Editing a minibinder against a Peptoniphilaceae pseudouridine synthase

The target was a pseudouridine synthase from Peptoniphilaceae, an enzyme of the kind that converts uridine to pseudouridine in RNA. The site was a surface of strands and neighboring loops, where hydrophobic side chains lay among charged ones.

Target sequence: MYRLNSKDFLNFKFNGSSKDKIKVNDFLKERGLSSRLIRRSVKSGNIYLNSRLNKKNKFLKKGDIISLRFEDEGPNGAVEHKDLDIVYEDEDLVIVNKEPFMVTHTAKDDADGTLLNYLLGYFEDQGLKRKIRFVNRLDRDTSGLVVAAKNSFAQDKISSDFKDGVEKKYIAIVEGILDEKEGIIDGPIATSEDGIRREVNYVIGKKSLTSYKVLGEYRDMSLVLLTLHTGRTHQIRVHMAHLGHPVLGDGLYGSKSDLINRQALHSYSLKFKLPRTNKDLEVFAKLPEDFSFFPEVY

Starting minibinder, 79 residues: MLLRYRNASIDSLVDRLKKLGVKKIAYNGKGPVILGSDKSDEAQDLAIALMFAFQREDRRRRRRRRRDDDDDLFFVFDF

The predicted pose of the binder on its target:
């Protein structure tokens, strides 16, 4: 087998007939590589044909193996070590159940204590020299699933799915008992005058759509499964407050509670296609310990 | 309530998901992973129920833990 190792290389086999004349670069485009990635990879000497360096845009023969080498990269932040809840990992991505009170990533050069910093430490322990490439981010006080790609191909493919194909489900604990146990919240969202809060605004708001389904009820609280059809800032927090059932512990949107010291909001499941195989992957983050006051969680 | 299959065992939920074409289910104590998941409403309800069932079993194991018991809960179903 002339296939290069899949940790450092992205390998494709050309299975076409002689009637399907295609050049290396066009074949790679068909496999989902961007034109920019292809040009950069050619310039840097990172395209291989049958395990040999390939500089020319040749026609392919049936059985040819085309490989793109992933280069070592300097870290894109300070390296720090912390035990992380790794839910899933393969050669292209790692998925973490992020604890609350942890920033995902910030643009500040001297940032520390973020998930990016801790993932760089995790990569260092694995001998993996790659930048951290987040597919999604969560607010500091929101817990749950964060996807980090190990290469730009994986980042691009999964990020494309996030527009149209990734199922994003959250679990929240909200105030009150909802009259309708499932429904759709269609409330366009705009930034408030303070520049910090968001609000439903039917005049200037941008389309924002959230489905919900009540999973359980306890005292004057509800456990709710939420499916995001759009991804506006604070969308769930705004929509639940608009419905009259603010997320428990969400002080910004009108809920204070002794039961929890943050918004009771958790990125619970993601479903998307794996970059290399197109197989459907569904991952779940177990509910956080600070939800344990709700019986269904225990 | 809306949580279908609330009282189903892990084995029953896994068997139902296998019949829907799921290829692999794994749980490492951090969260379940399903490979080959189906789009149907039934598959979604089963997966949610399975997650709650795994979390309950993880919690039950911690409460009954003895000195020499393994703290980590790990399941793999490969079809």
């Amino acid at each position: 087998m002339y296939r290069l190792n899949s940790k450092d290389f992205l390998n494709f086999k050309f299975n076409g007939s002689s009637k399907d004349k295609i050049k290396v670069n066009d074949f790679l485009k068909e496999r989902g590589l961007s034109s920019r990635l292809i040009r950069r990879s050619v310039k840097s000497g990172n395209i291989y044909l049958n395990s040999r360096l390939n500089k020319k845009n040749k026609f392919l023969k049936k059985g040819d193996i085309i490989s793109l080498r992933f280069e070592d990269e300097g870290p894109n932040g300070a390296v720090e070590h912390k035990d992380l809840d790794i839910v899933y990992e393969d050669e292209d991505l790692v998925i973490v159940n992020k604890e609350p009170f942890m920033v995902t990533h910030t643009a500040k050069d001297d940032a520390d204590g973020t998930l990016l910093n801790y993932l760089l430490g995790y990569f260092e322990d694995q001998g993996l020299k790659r930048k951290i490439r987040f597919v999604n981010r969560l607010d500091r006080d929101t817990s749950g699933l964060v996807v980090a790609a190990k290469n730009s191909f994986a980042q691009d493919k999964i990020s494309s799915d996030f527009k149209d194909g990734v199922e994003k489900k959250y679990i929240a604990i909200v105030e009150g008992i909802l009259d309708e146990k499932e429904g759709i919240i269609d409330g366009p969202i705009a930034t408030s005058e303070d520049g910090i809060r968001r609000e439903v605004n039917y005049v200037i708001g941008k389309k924002s759509l959230t489905s919900y389904k009540v999973l359980g009820e306890y005292r004057d609280m509800s456990l709710v499964l939420l499916t995001l059809h759009t991804g506006r800032t604070h969308q769930i927090r705004v929509h639940m407050a608009h419905l009259g059932h603010p997320v428990l512990g969400d002080g910004l949107y009108g809920s204070k509670s002794d039961l929890i010291n943050r918004q009771a909001l958790h990125s619970y499941s993601l479903k998307f296609k794996l970059p290399r195989t197109n197989k459907d992957l569904e991952v779940f983050a177990k509910l956080p310990e600070d939800f344990s006051f709700f019986p269904e969680v225990y | 309530m809306l949580l279908r299959y609330r009282n189903a065992s892990i084995d029953s939920l896994v068997d139902r998901l296998k019949k829907l074409g799921v290829k692999k289910i794994a749980y490492n104590g951090k969260g379940p992973v399903i490979l080959g998941s189906d789009k149907s409403d039934e598959a979604q309800d089963l997966a949610i129920a399975l997650m709650f069932a795994f979390q309950r079993e993880d919690r039950r194991r911690r409460r009954r833990r003895r000195r020499d018991d393994d703290d980590d809960l790990f399941f793999v179903f490969d079809f």

Nothing was measured in a lab: the structures were predicted, and each outcome was a computed judgment of the interface.

In the starting model, the binder's second strand paired with a target strand through backbone hydrogen bonds to E282 and F284. The binder's second helix lay across the adjoining surface, reaching from target K169 to E289. Each candidate was made from the best design so far and compared with it.

The first candidate carried Q44E, in the second helix, and predicted binding was about the same. The glutamine had packed against target K169 and hydrogen-bonded to it, while the glutamate formed salt bridges with target K169 and K213. Elsewhere, binder R59 lost its bridge to target E289. An acid suited the two lysines, but the cost of pulling charges out of water may have offset the attraction. Q44 stayed.

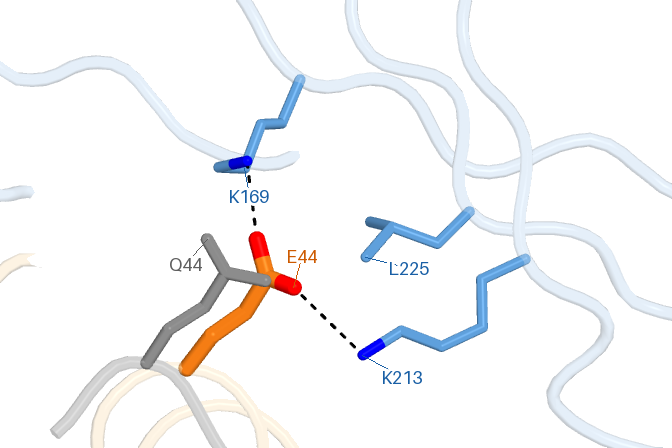
Q44E is shown with target K169, K213 and L225, with the old side chain in gray, the new one in orange and target residues in blue. These views use one predicted model apiece and draw its polar contacts as dashes; only those that persist from model to model count as bonds in the text.

L35E, in the second strand, was expected to reduce affinity sharply. The leucine had rested against target L281, and with glutamate there the binder could not be placed reliably. A charge probably fitted poorly against that hydrophobic neighbor, so the leucine was retained.

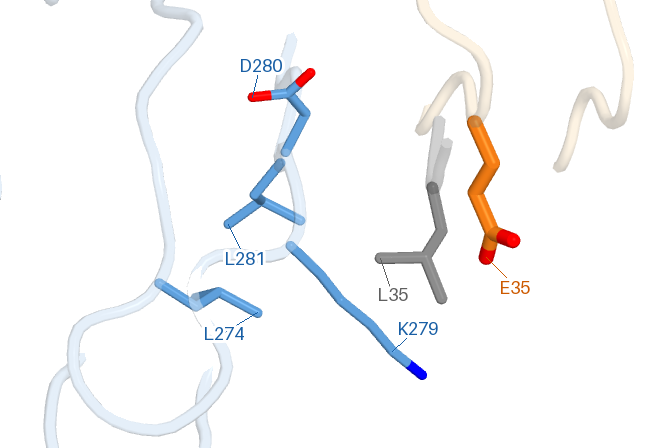
L35E is shown with target L274, K279, D280 and L281.

G31W, in the same strand, was predicted to bind worse. The glycine had only grazed target V87, F284 and K286. Tryptophan packed against V87 and K286, but binder G29 lost its backbone hydrogen bond to K286, and binder L2 left target K181 and V214. The large ring may have made its contacts by displacing the surrounding chain. It was not kept.

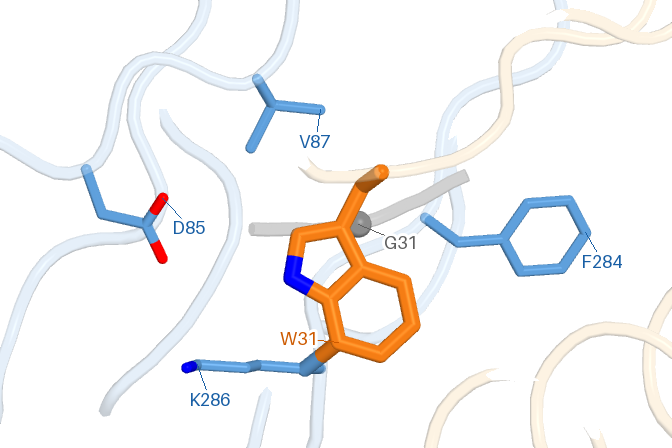
G31W is shown with target D85, V87, F284 and K286.

With R59F, in the second helix, computed binding held roughly steady. Phenylalanine preserved the arginine's packing against target Y298 but gave up its salt bridge to E289. Binder R56 gained contact with Y298, and binder N28 bonded to the backbone of target V87. Either the bridge mattered little or these gains balanced its loss. R59 remained.

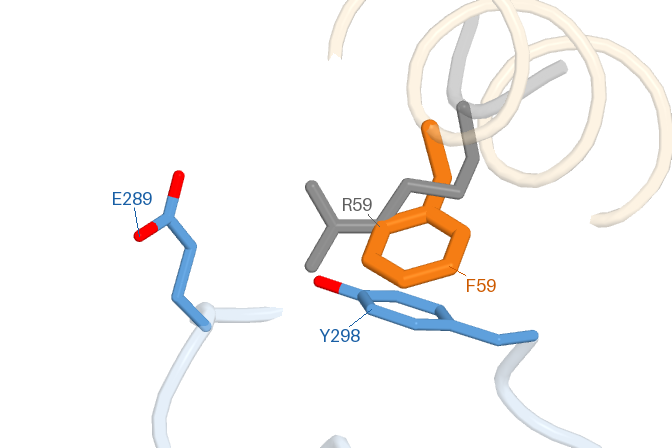
R59F is shown with target E289 and Y298.

The candidate with S37Y, in the loop after the second strand, ranked lower. Serine had hydrogen-bonded to target E282. Tyrosine instead packed against E282 and K271 and made a backbone hydrogen bond to K271, while binder D38 lost its own. Binder F52 and R56 gained contacts with target Y298, and binder L2 lost its packing. A small polar residue may have suited this charged spot better, and serine stayed.

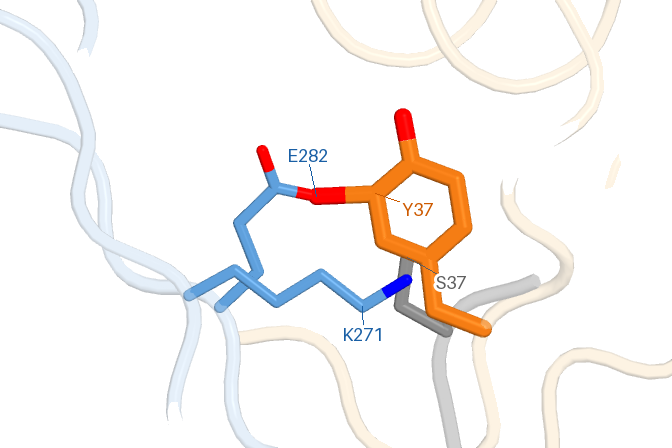
S37Y is shown with target K271 and E282.

F52E, in the second helix, was predicted to diminish binding greatly. The phenylalanine had sat against target I171, L223 and L287, whereas the glutamate version yielded no trustworthy arrangement of the complex. Those hydrocarbon side chains offered a charge no partner, which probably explained the drop. The edit was discarded.

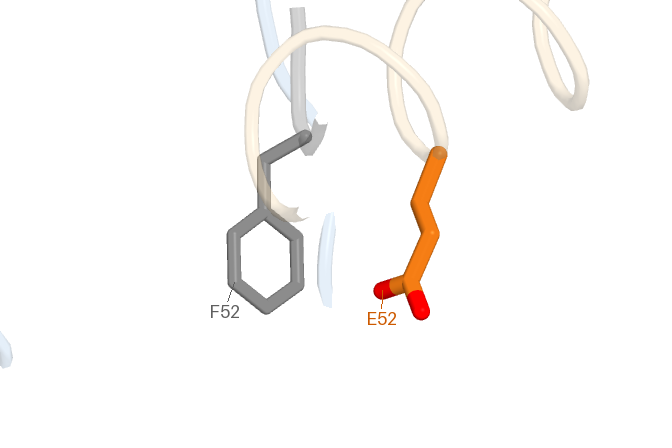
F52E is shown with the earlier binder overlaid on the new pose.

Computed binding went down with N28I, in the loop before the second strand. The asparagine had lightly brushed target I86 and V87, and isoleucine found no lasting contact. Salt bridges from binder R6 to target E296 and from binder R59 to target E289 also disappeared. The local contacts did not explain the decline, and N28 was kept.

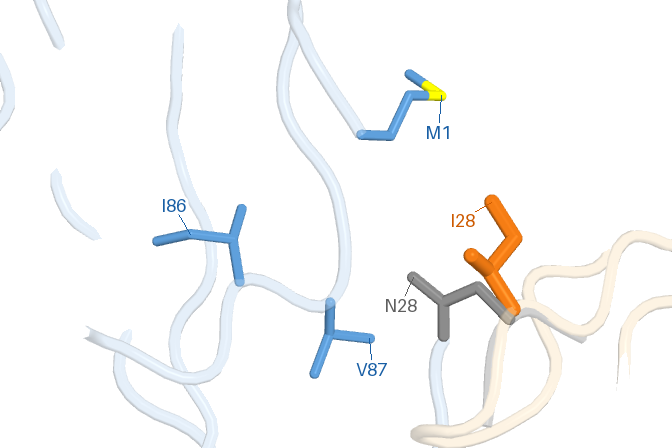
N28I is shown with target M1, I86 and V87.

Y27V, in the first strand, was expected to reduce affinity. The tyrosine had made marginal contact with target K286, and valine made none consistently. Binder L2 lost its packing, binder R6 moved from target E296 to V297 and Y298, and binder F52 also reached Y298. The tyrosine may have supported the binder's own fold, and it stayed.

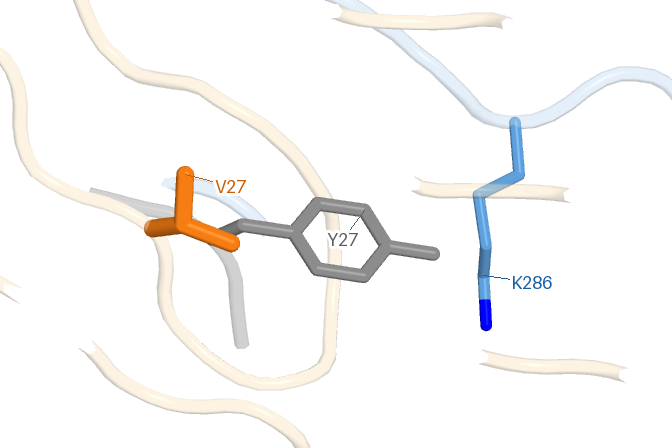
Y27V is shown with target K286.

A47K, in the second helix, was predicted to boost binding. Alanine had packed only against target F284. Lysine kept that contact, lay along target E282 and formed a salt bridge with it. Its hydrocarbon stem and charged tip plausibly suited an aromatic ring beside an acid. Binder K30 and M51 gained packing, although binder R6, K30 and D38 each lost a polar contact. This became the best design so far, and A47K was carried forward.

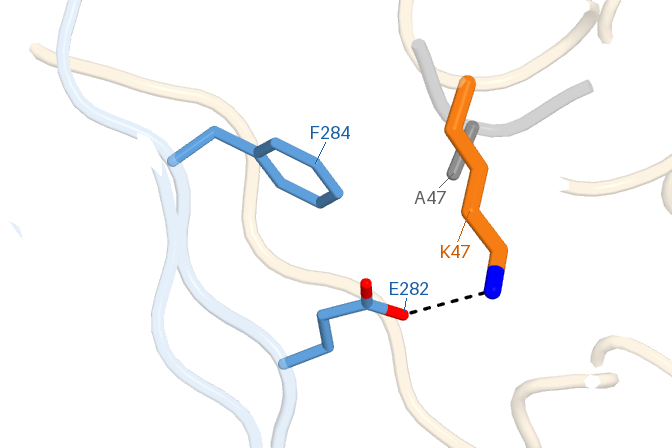
A47K is shown with target E282 and F284.

Adding G31I, in the second strand, gave a candidate that ranked lower. Of the glycine's faint contacts, isoleucine kept only the one with target V87. Binder M51 gained packing against target F284, but binder N28 and G29 lost hydrogen bonds to target I86 and K286, and binder K30 lost packing against target D85. Both replacements for G31 thus cost the G29 bond, suggesting that this segment needed glycine's small size or backbone freedom. Glycine remained.

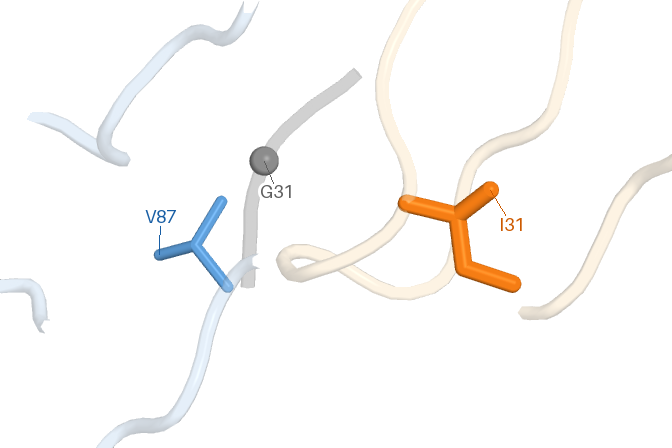
G31I is shown with target V87, with the earlier binder overlaid on the new pose.

K30R, in the loop just before that strand, left predicted affinity essentially unchanged. Like lysine, arginine packed against target D85 and I86 and formed a salt bridge with D85. It lost contact with target V87 and gained a backbone bond to K286, amid mixed changes elsewhere. Either positive side chain seemed adequate, and K30 stayed.

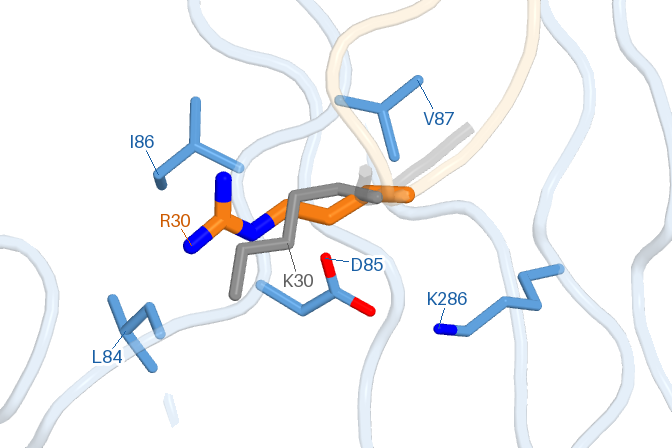
K30R is shown with target L84, D85, I86, V87 and K286.

The candidate with R62Y, in the second helix, ranked about level with the best design so far. The arginine had formed a salt bridge with target E289 while sitting near the like charge of target K286. Tyrosine held no stable contact, so an attraction and a repulsion may have vanished together. The edit was not adopted.

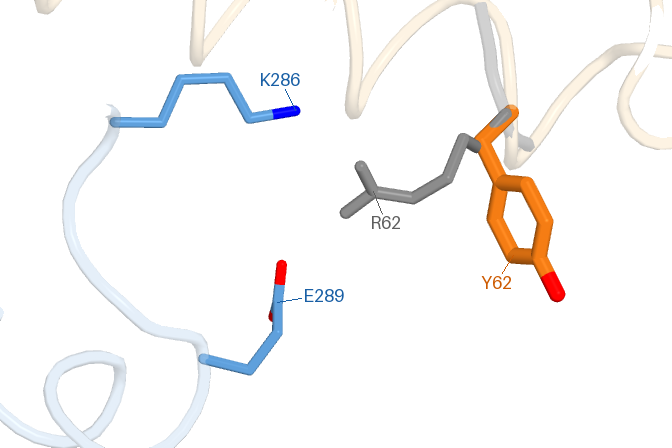
R62Y is shown with target K286 and E289.

R62D reversed the charge at that position, and computed binding hardly moved. Aspartate lost the bridge to target E289 and did not pair with target K286. Since positive, aromatic and negative residues all fared alike, the position probably contributed little overall. R62 was left in place.

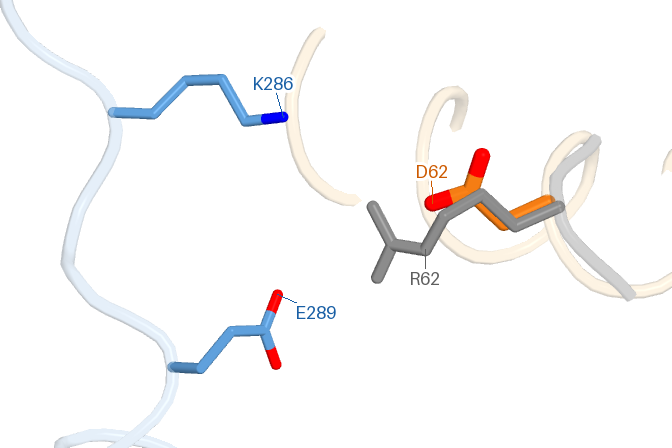
R62D is shown with target K286 and E289.

P32M, in the second strand, was expected to enhance affinity. Methionine made the same backbone hydrogen bond and packing contact with target F284 as proline had. Nearby, binder K30 gained backbone hydrogen bonds to target N97 and K286 while losing packing against I86 and V87. Binder Q44 gained packing against target K169, and binder V33 lost it against V283. Proline's ring restricts the backbone, so removing it may have let the strand and loop settle more favorably. The edit was kept.

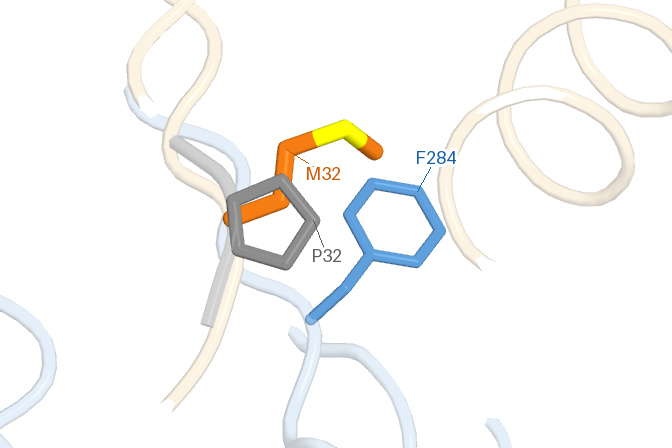
P32M is shown with target F284.

The best design overall was P32M/A47K. It was predicted to bind far better than the start, and its interface was modelled with confidence.

Final sequence: MLLRYRNASIDSLVDRLKKLGVKKIAYNGKGMVILGSDKSDEAQDLKIALMFAFQREDRRRRRRRRRDDDDDLFFVFDF

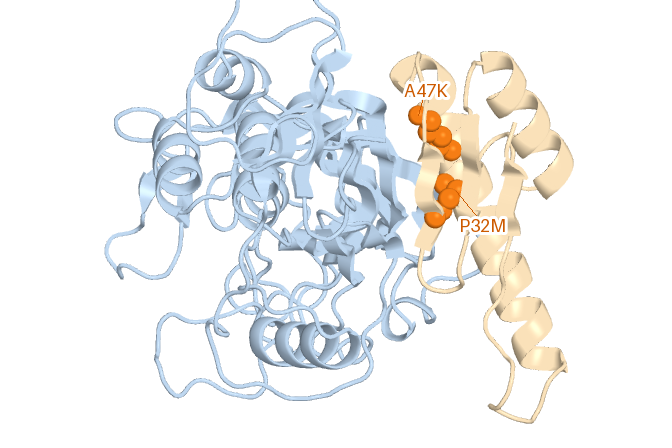
The final complex is shown with the target in pale blue, the binder in pale orange and the P32M/A47K side chains as orange spheres.

For this target, the predictions favored a binder strand paired with the backbone of target E282 and F284, with glycine at binder position 31, methionine over proline at 32, and a hydrophobic residue at 35 facing target L281. On the helix, they favored lysine at 47 to span target F284 and E282, and a large hydrophobic residue at 52, which finally lay against target I171, L215 and Y298. Binder I48 and M51 added packing, and binder D45 and D58 paired with target K213 and K286, though none of these four was varied.

The predictions tolerated either positive residue at binder position 30 and were largely indifferent to the edits at 44, 59 and 62. They disfavored bulk at 31, tyrosine at 37, and the branched replacements for Y27 and N28. Above all, they disfavored a negative charge at the hydrophobic positions 35 and 52.